Mutating a nanobody against a MORN repeat protein

The target is a MORN repeat variant from Mucilaginibacter, possibly a single domain of it: MKFIYTTFLIFVYCNSFGQKIPDYGLHKVRITDTDRTILAEIIPVNSNPDVQSTLTYYWYATNKVHTLQGGFSGRLLNGAYIETYLNHNNRTQGTFKKGLKDGTWKDWDEHGNLIQVVNWRNGIRSGIFSFFNPDGSLKESGEYRKNELDGPVVFHESRDSSRKIYYNNGKALEGKPRSLFDKVNIFKKKPKPGKGHA

The starting nanobody, numbered sequentially rather than by an antibody scheme: QVQLVESGGGLVQPGGSLRLSCAASGFPIGHYAVGWYRQAPGKQRELVARFAEYRPPKYADSVKGRFTISGDNAKNTVYLQMNSLKPEDTAVYYCNAGDRGEPGDDPGGEYWGQGTQVTVSS

Modelled complex:
């Protein structure tokens, strides 16, 4: 604790500086469109982050959410993003960081069925994805690495039938990649006929 | 690595029909929102139709009721059926695959085709 007039001025500045302006939704927007309602958070202060030419940015301007690869011309989306259908069912939920999709993104159909879950990191598809049939059963799953499919993608054709397509850096392979575990047959599912690998 | 290839353009008489195809390679097209955009000489590129499997398709007002967008994940292809064609539909048509962000009118997509010419004249 300081004991002189300089300490007193620091206390006054610290008191003023220590009280952040409350966020009463000044950085939140509500957009009602013909087919949906959007609740989104926007960047508190216009800043110009380093823009990457290959990434898709989301920003707010003129009561609309805009998208552009490699640029923006408004307030970047930042924080929670929620869309609902006009019947109030969930449509889309996710998070933006400085205009870029980040974290887990979920999409529903108009009837309230979860249709997909996709993971993002700094505007790049990264991690597990799952697509669902309207009855809630798994339709397709796999993993993205740096926006590209990597590893097995599983397609569920029925309760007892599935097939795999293996990807390396977004390119489909003509069969299951060999691994040490395939030689010991521990958790191997049978490959579907016609993949071209013996 | 990633490509979109349009086909099915050509010369057609007014009132005729064409079916455009957009075949994707290097990624599953069902993981994206796919749209058709068009650009006539001296005009800005405009949305024609946009499709994502789990949402109603979006159409430009000028083509509603005449054009239909659809997809075939097994063929990794999206189609634009164009009926009752008019001279004002003359343009280069581009396929676009992008994120499912809204509004879908903005051309924020990651992948573009090279375009296919559609000419409607007698």
């Amino acid at each position: 604790m300081k004991f002189i007039y300089t300490t007193f001025l620091i206390f006054v500045y610290c008191n003023s500086f220590g009280q952040k302006i409350p966020d009463y939704g000044l950085h939140k927007v509500r957009i009602t469109d013909t087919d949906r309602t959007i609740l989104a958070e926007i960047i508190p202060v216009n800043s110009n982050p380093d823009v990457q030419s290959t990434l898709t940015y989301y920003w707010y301007a003129t009561n609309k959410v805009h998208t552009l690869q490699g640029g923006f011309s408004g307030r970047l989306l930042n924080g929670a993003y929620i869309e609902t259908y006009l019947n109030h069912n969930n449509r889309t939920q996710g998070t933006f960081k400085k205009g870029l999709k980040d974290g887990t993104w979920k999409d529903w159909d108009e009837h309230g069925n979860l249709i997909q879950v996709v993971n993002w990191r700094n505007g790049i598809r990264s991690g597990i994805f799952s697509f669902f049939n309207p009855d809630g059963s798994l339709k397709e799953s796999g993993e993205y690495r740096k926006n590209e499919l990597d590893g097995p993608v599983v397609f569920h054709e029925s309760r007892d039938s599935s097939r795999k397509i293996y990807y390396n850096n977004g390119k489909a392979l003509e069969g299951k990649p060999r691994s040490l575990f395939d030689k010991v047959n521990i958790f191997k599912k049978k490959p579907k006929p016609g993949k071209g690998h013996a | 690595q990633v490509q979109l290839v349009e086909s099915g353009g050509g010369l057609v008489q007014p009132g005729g029909s064409l079916r455009l195809s957009c075949a994707a390679s290097g990624f599953p097209i069902g993981h994206y929102a796919v749209g058709w955009y068009r650009q006539a000489p001296g005009k800005q590129r405009e949305l024609v139709a946009r499709f994502a499997e789990y949402r109603p398709p979006k159409y430009a007002d000028s083509v509603k009721g005449r054009f239909t967008i659809s997809g075939d994940n097994a063929k990794n292809t999206v189609y634009l059926q164009m009926n009752s064609l008019k001279p004002e539909d003359t343009a280069v048509y581009y396929c676009n695959a992008g994120d499912r962000g809204e509004p879908g009118d903005d051309p924020g997509g990651e992948y573009w085709g090279q375009g296919t010419q559609v000419t409607v004249s007698s």

All structures and binding effects here are model predictions, and experiments might show something different.

Problem: In the starting binder, our baseline, R55 forms a salt bridge with target D107 and hydrogen bonds to T92 and the R91 backbone. R100 hydrogen bonds to target Q116, and G26 grazes target G170. What does G26N+R55S+R100F do?

Solution: Predicted affinity falls sharply. The binder repositions, S55 only brushes target I115, and F100 lies against target R125 and F131. Serine is probably too short to replace arginine's polar network, though any of the mutations could contribute.

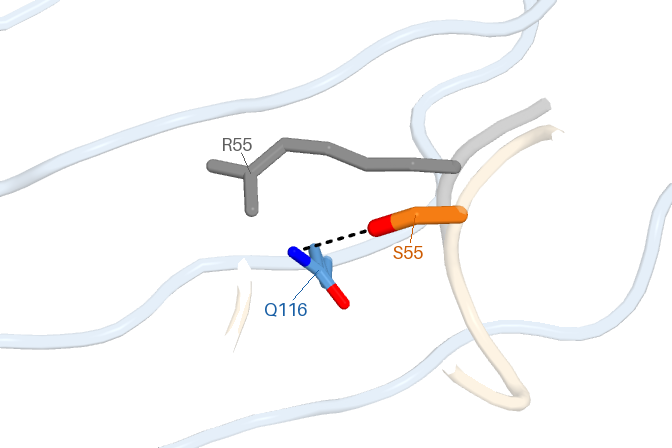
R55S near target Q116, with the old binder superimposed on the new pose; old side chains are gray, new ones orange and target residues blue. Each close-up shows one of several predicted models, with close polar atoms joined by dashes; the text counts only contacts that most of the models share.

Problem: Binder I29 and A33 have no lasting target contact, while binder E110 pairs with target R125. How does I29V+A33V+E110D fare?

Solution: The modelled interface deteriorates severely, with no reliable placement of the binder. That leaves no contacts to interpret, although even conservative mutations might disturb the packing that supports the loops.

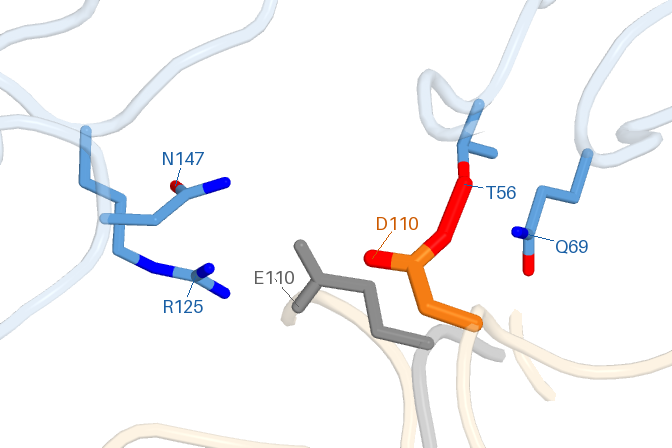
E110D with target T56, Q69, R125 and N147.

Problem: Binder D99 pairs with target K101 and rests against W120, and binder D106 hydrogen bonds to target H66 and the T67 backbone. What if both change along with R55, in R55N+D99E+D106N?

Solution: This mutant is predicted to impair binding greatly. E99 keeps the salt bridge, but the binder moves and neither asparagine finds a steady partner. Losing polar anchors in separate loops may be the cause.

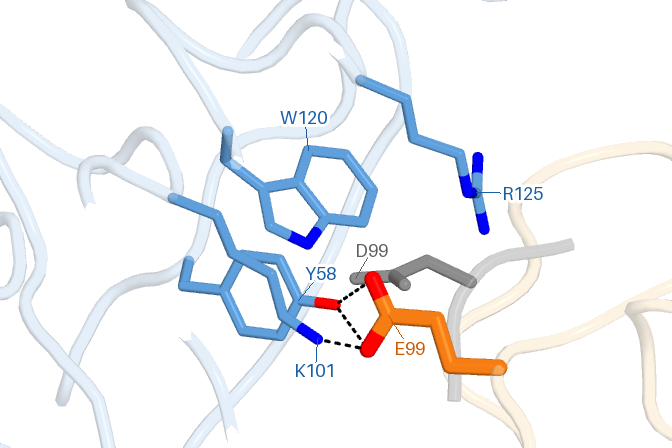
D99E with target Y58, K101, W120 and R125.

Problem: Binder G101 makes no lasting target contact, and R55 bonds to target R91, T92 and D107. What comes of the bulkier R55W+G101I?

Solution: Predicted affinity falls steeply. W55 lies against target R91 and D107, and I101 against target W105 and D107. Nonpolar bulk now surrounds a carboxylate deprived of its salt bridge, which is probably costly.

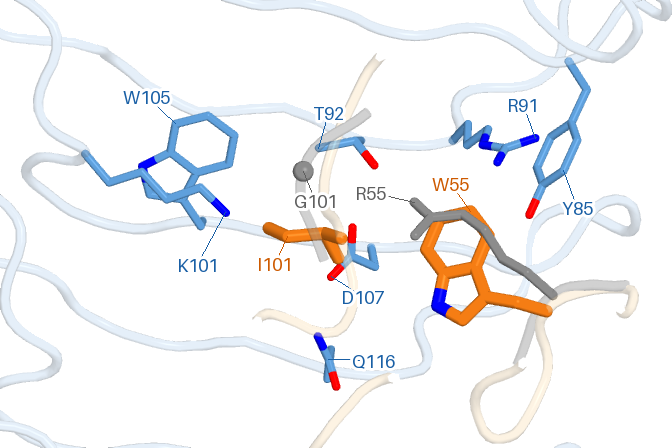
R55W+G101I with target Y85, R91, T92, K101, W105 and D107.

Problem: Binder H31 sits among target F129, F131, Y144 and L149, hydrogen bonding to E140 and Y144. What happens in H31R+R55N, which also removes the arginine facing target D107?

Solution: Predicted affinity holds about level, and the baseline stays. In an altered pose, R31 pairs with target E140, N55 hydrogen bonds to target Y85, and binder R100 takes over the salt bridge to D107. These gains may offset the losses, so R55 appears replaceable in some settings.

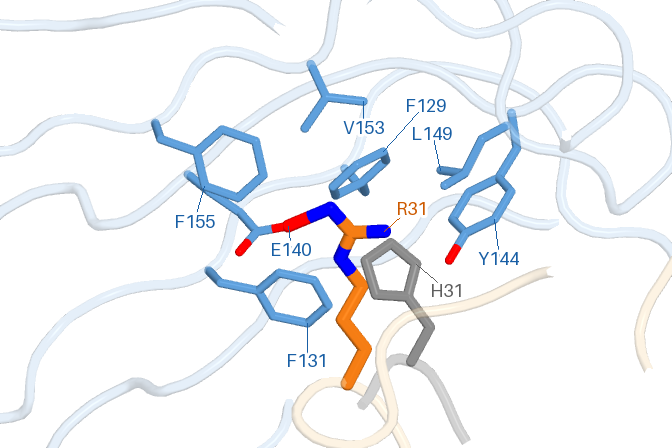
H31R with target F129, F131, E140, Y144 and L149.

Problem: Binder Y32 leans on target R125, the partner of binder E110, and R55 still pairs with target D107. Where does Y32D+R55L+E110Q lead?

Solution: The modelled interface deteriorates badly. D32 forms a salt bridge with R125, but the binder shifts and L55 and Q110 are left without stable contacts. The new charge pair apparently cannot cover the losses.

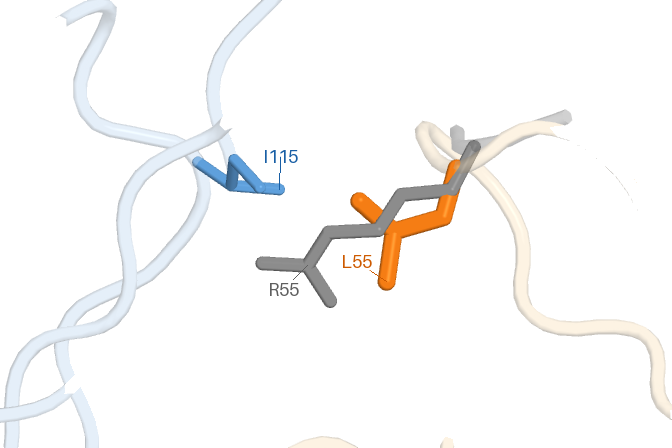
R55L near target I115, with the old binder superimposed on the new pose.

Problem: Binder Y54 rests on target I115, next to R55 and its polar network. What is the effect of Y54D+R55K?

Solution: It is predicted to impair binding. The binder settles differently, with D54 pairing with target K139 and K55 holding nothing consistently. Lysine keeps the charge but lacks arginine's flat guanidinium group, which may be needed to reach several partners at once.

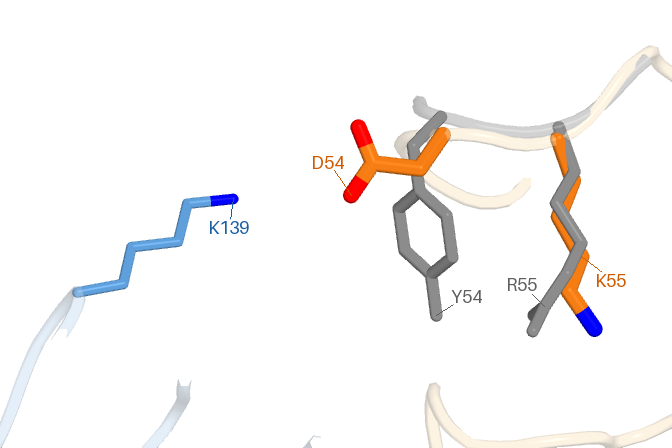
Y54D+R55K near target K139, with the old binder superimposed on the new pose.

Problem: Binder G30 just grazes target F131, and binder E110 has its salt bridge to target R125. What about G30R+E110Q?

Solution: Predicted affinity rises, and this mutant becomes the baseline. R30 pairs with target E140 and lies against F155, while Q110 only skims target T56 and Q69. Arginine plausibly drives the gain by offering both charge and packing surface, although it is not tested alone.

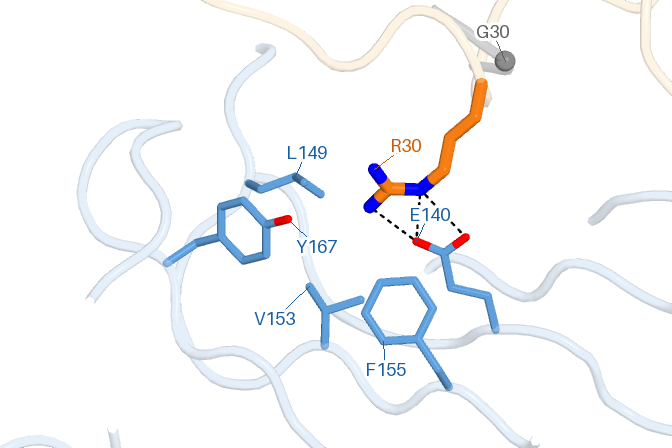
G30R with target E140, L149, V153, F155 and Y167.

Problem: In this baseline, binder Y54 touches target I115 and P134 and hydrogen bonds to K139. The backbone of binder E102 bonds to target R36, and binder Y111 brushes target N147. How does Y54R+E102G+Y111E compare?

Solution: The modelled interface improves, and all three mutations pass into the baseline. R54 keeps the I115 and P134 contacts, adding a salt bridge to target D109 and hydrogen bonds to the target's L114 and F132 backbones. G102 retains the backbone bond, and E111 has no steady partner. The contacts point to R54 without isolating it.

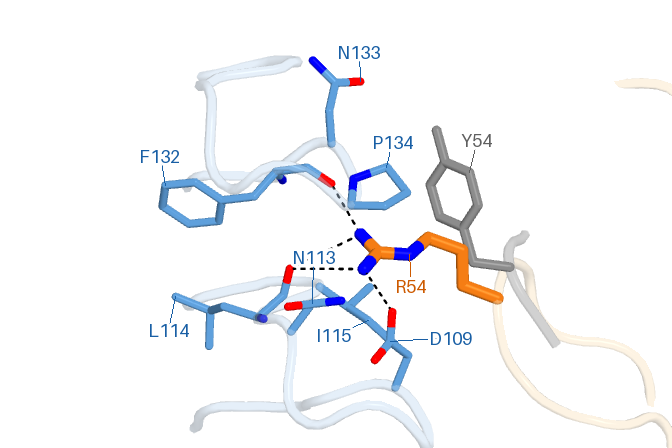
Y54R with target D109, L114, I115, F132 and P134.

Problem: Binder Y32 now hydrogen bonds to target R125, while binder D99 pairs with target K101 and R125 beside W120. What does Y32W+D99E do?

Solution: Predicted affinity falls. W32 touches R125 without the hydrogen bond, and E99 exchanges its salt bridges for a hydrogen bond to target Y58. Glutamate reached K101 in an earlier mutant, so its fit probably depends on its surroundings.

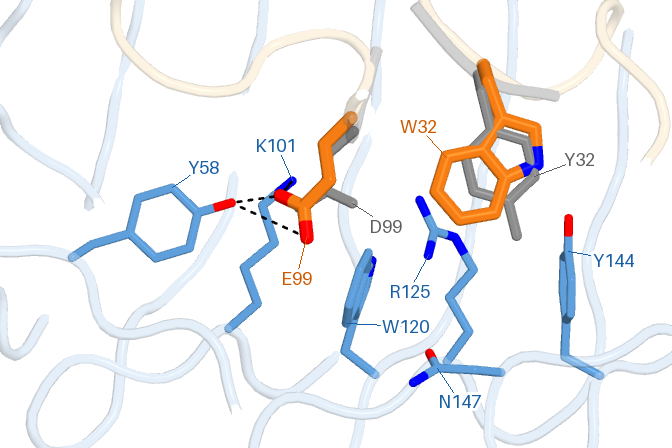
Y32W+D99E with target Y58, K101, W120 and R125.

Problem: Binder R54 bonds to target D109 and the nearby backbone, and Q110 skims target Q69. What follows from restoring the original residues with R54Y+Q110E?

Solution: The reversal is predicted to impair binding. Y54 retains only the I115 contact, and binder E110 meets target Q69 without regaining R125. Neighbouring R55 also loses hydrogen bonds, suggesting that R54 helps seat the loop.

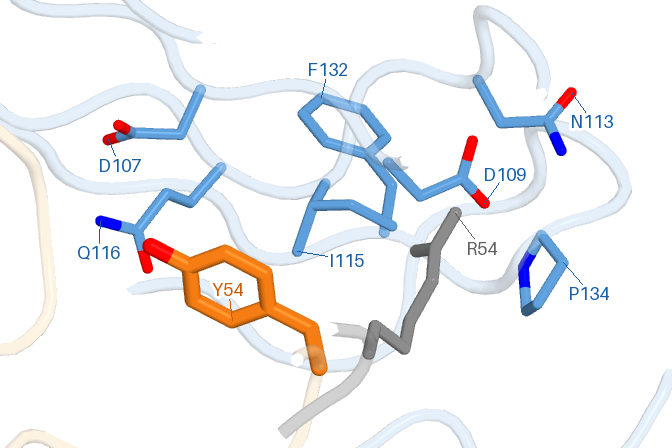
R54Y with target D107, D109, I115, F132 and P134.

Problem: Binder R55 now engages target Y85 as well as R91, T92 and D107. R100 bonds to target Q116, and G108 lies lightly against target Q69. How does R55A+R100K+G108A perform?

Solution: The modelled interface deteriorates. A55 loses touch with the target, K100 meets Q116 without hydrogen bonding, and A108 grazes target T67. The vanished R55 network is the likeliest cause.

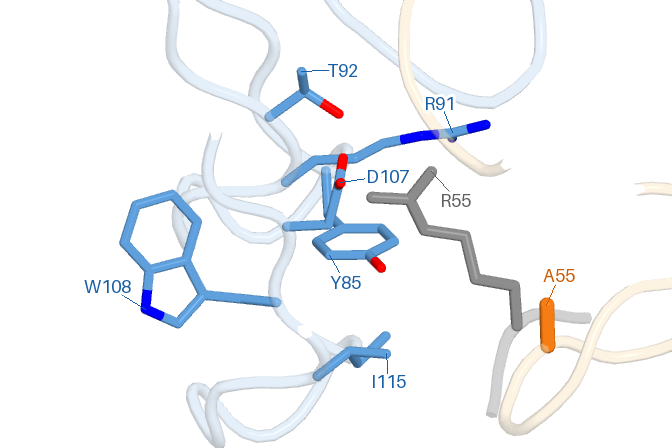
R55A with target Y85, R91, T92 and D107.

Problem: Binder R54 pairs with target D109, and Q110 sits at the edge of target Q69. What happens with the chemically similar R54K+Q110N?

Solution: Predicted affinity falls. K54 touches only target I115, while N110 rests against Q69. Positive charge alone seems insufficient here, since lysine reproduces neither the salt bridge nor the backbone bonds.

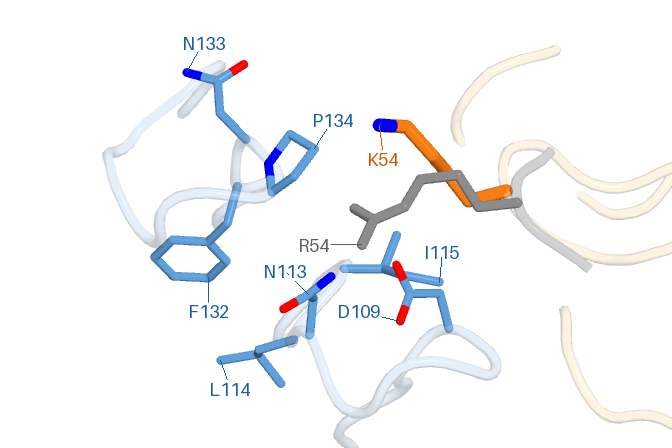
R54K with target D109, L114, I115, F132 and P134.

Problem: Binder K58 lies near the like-charged target R36, and R100 hydrogen bonds to target Q116. What do we get from K58R+R100L?

Solution: The modelled interface is about as good as before, so the baseline stands. R58 reaches target D33 and D35 but stays close to R36. L100 trades the hydrogen bond for packing against target D107, I115 and Q116. Gains and losses may cancel, and new salt bridges do not guarantee progress.

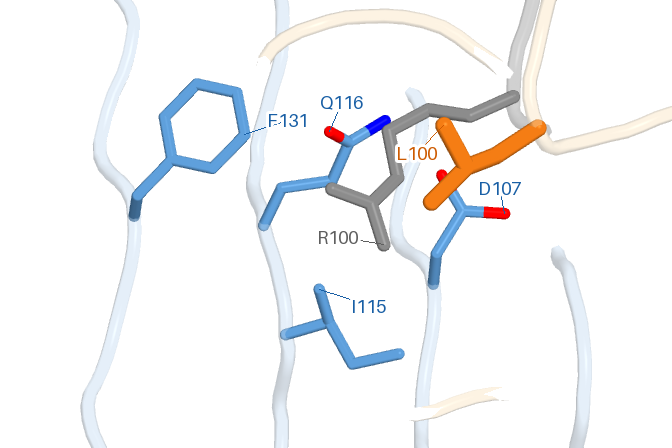
R100L with target D107, I115, Q116 and F131.

Problem: Binder R30 and R54 pair with target E140 and D109 respectively, while E111 has no steady contact. What does reverting them with R30G+R54Y+E111Y do?

Solution: This is predicted to impair binding. The binder moves, G30 and Y111 hold nothing, and Y54 keeps just target I115. The result supports a role for the arginines without separating their contributions.

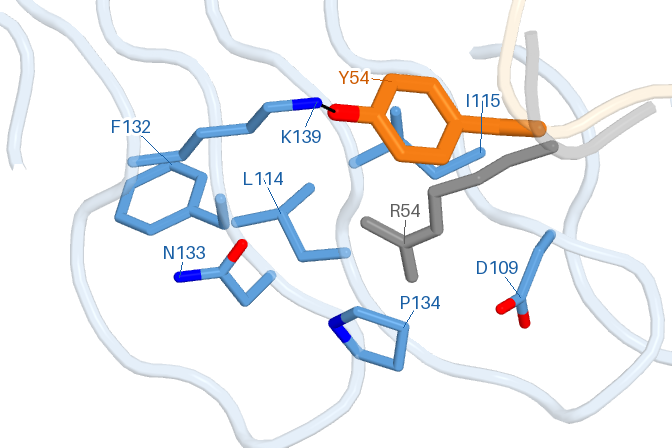
R54Y with target D109, L114, I115, F132, P134 and K139.

Problem: In the binder's CDR3 loop, the G102 backbone bonds to target R36, while G104 and G109 brush target Y58 and Q69. How does G102A+G104A+G109S turn out?

Solution: Predicted affinity falls dramatically. The binder is displaced, backbone bonds to target R36 and K101 disappear, and binder P103 leaves target Y58. Glycine permits backbone angles that other residues resist, which this loop may need. Position 102 originally held glutamate, so glycine is not strictly required there.

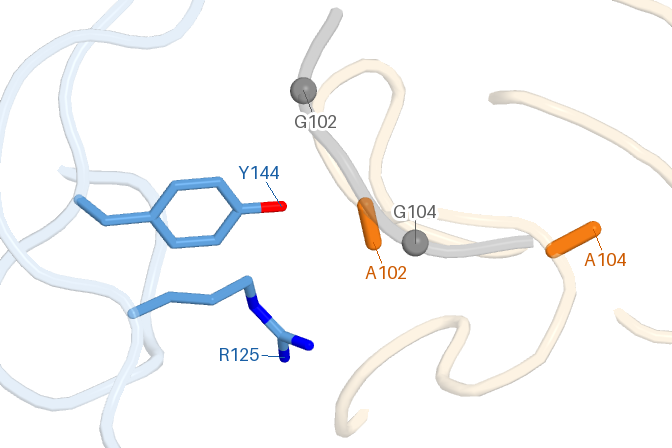
G102A+G104A near target R125 and Y144, with the old binder superimposed on the new pose.

Problem: Binder D99 pairs with target K101 and R125 and touches W120, while G108 skims target Q69. What is the result of D99Y+G108R?

Solution: Predicted affinity barely changes, and the mutant is not kept. Y99 lies against target W120 and R125 and hydrogen bonds to N147, while R108 rests on target T67. Aromatic packing may compensate for the lost salt bridges.

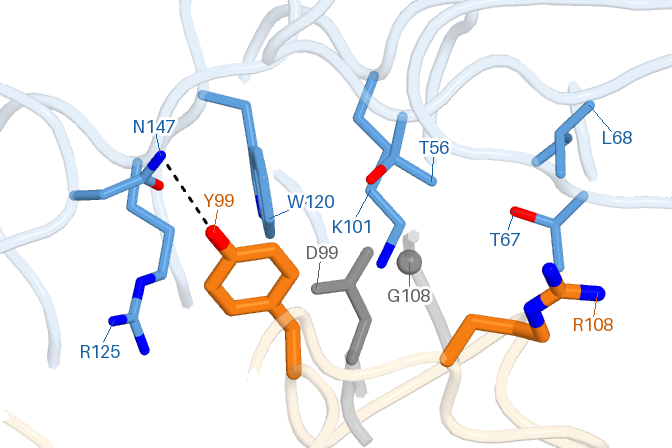
D99Y+G108R with target T67, K101, W120, R125 and N147.

The best design overall is G30R+Y54R+E102G+E110Q+Y111E, with a confidently modelled interface and a predicted affinity far above that of the start: QVQLVESGGGLVQPGGSLRLSCAASGFPIRHYAVGWYRQAPGKQRELVARFAERRPPKYADSVKGRFTISGDNAKNTVYLQMNSLKPEDTAVYYCNAGDRGGPGDDPGGQEWGQGTQVTVSS

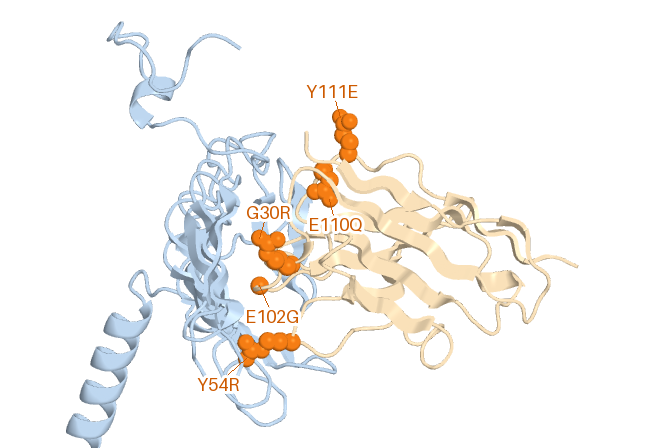
The final complex, with the target pale blue, the binder pale orange and side chains that differ from the start as orange spheres.

What does this target want from a binder? The predictions favor arginines that meet its acidic residues while also packing or hydrogen bonding: binder R30 at target E140 and F155, R54 at target D109 and the L114 and F132 backbones, and R55 at target D107, Y85, R91 and T92. They also favor keeping binder H31 in the target's aromatic patch of F129, F131 and Y144, Y32 against target R125, and a pliable CDR3 that sets P103 among target Y58, V65, Y81 and F96.

Binder position 99 is modelled to suit aspartate or, in the combination tried, tyrosine, and position 100 arginine or leucine. The predictions argue against lysine as a stand-in at 54 or 55, removing R55 with nothing else to pair with target D107, and replacing several CDR3 glycines at once. Since every mutant combines mutations, each preference for a single position remains an inference.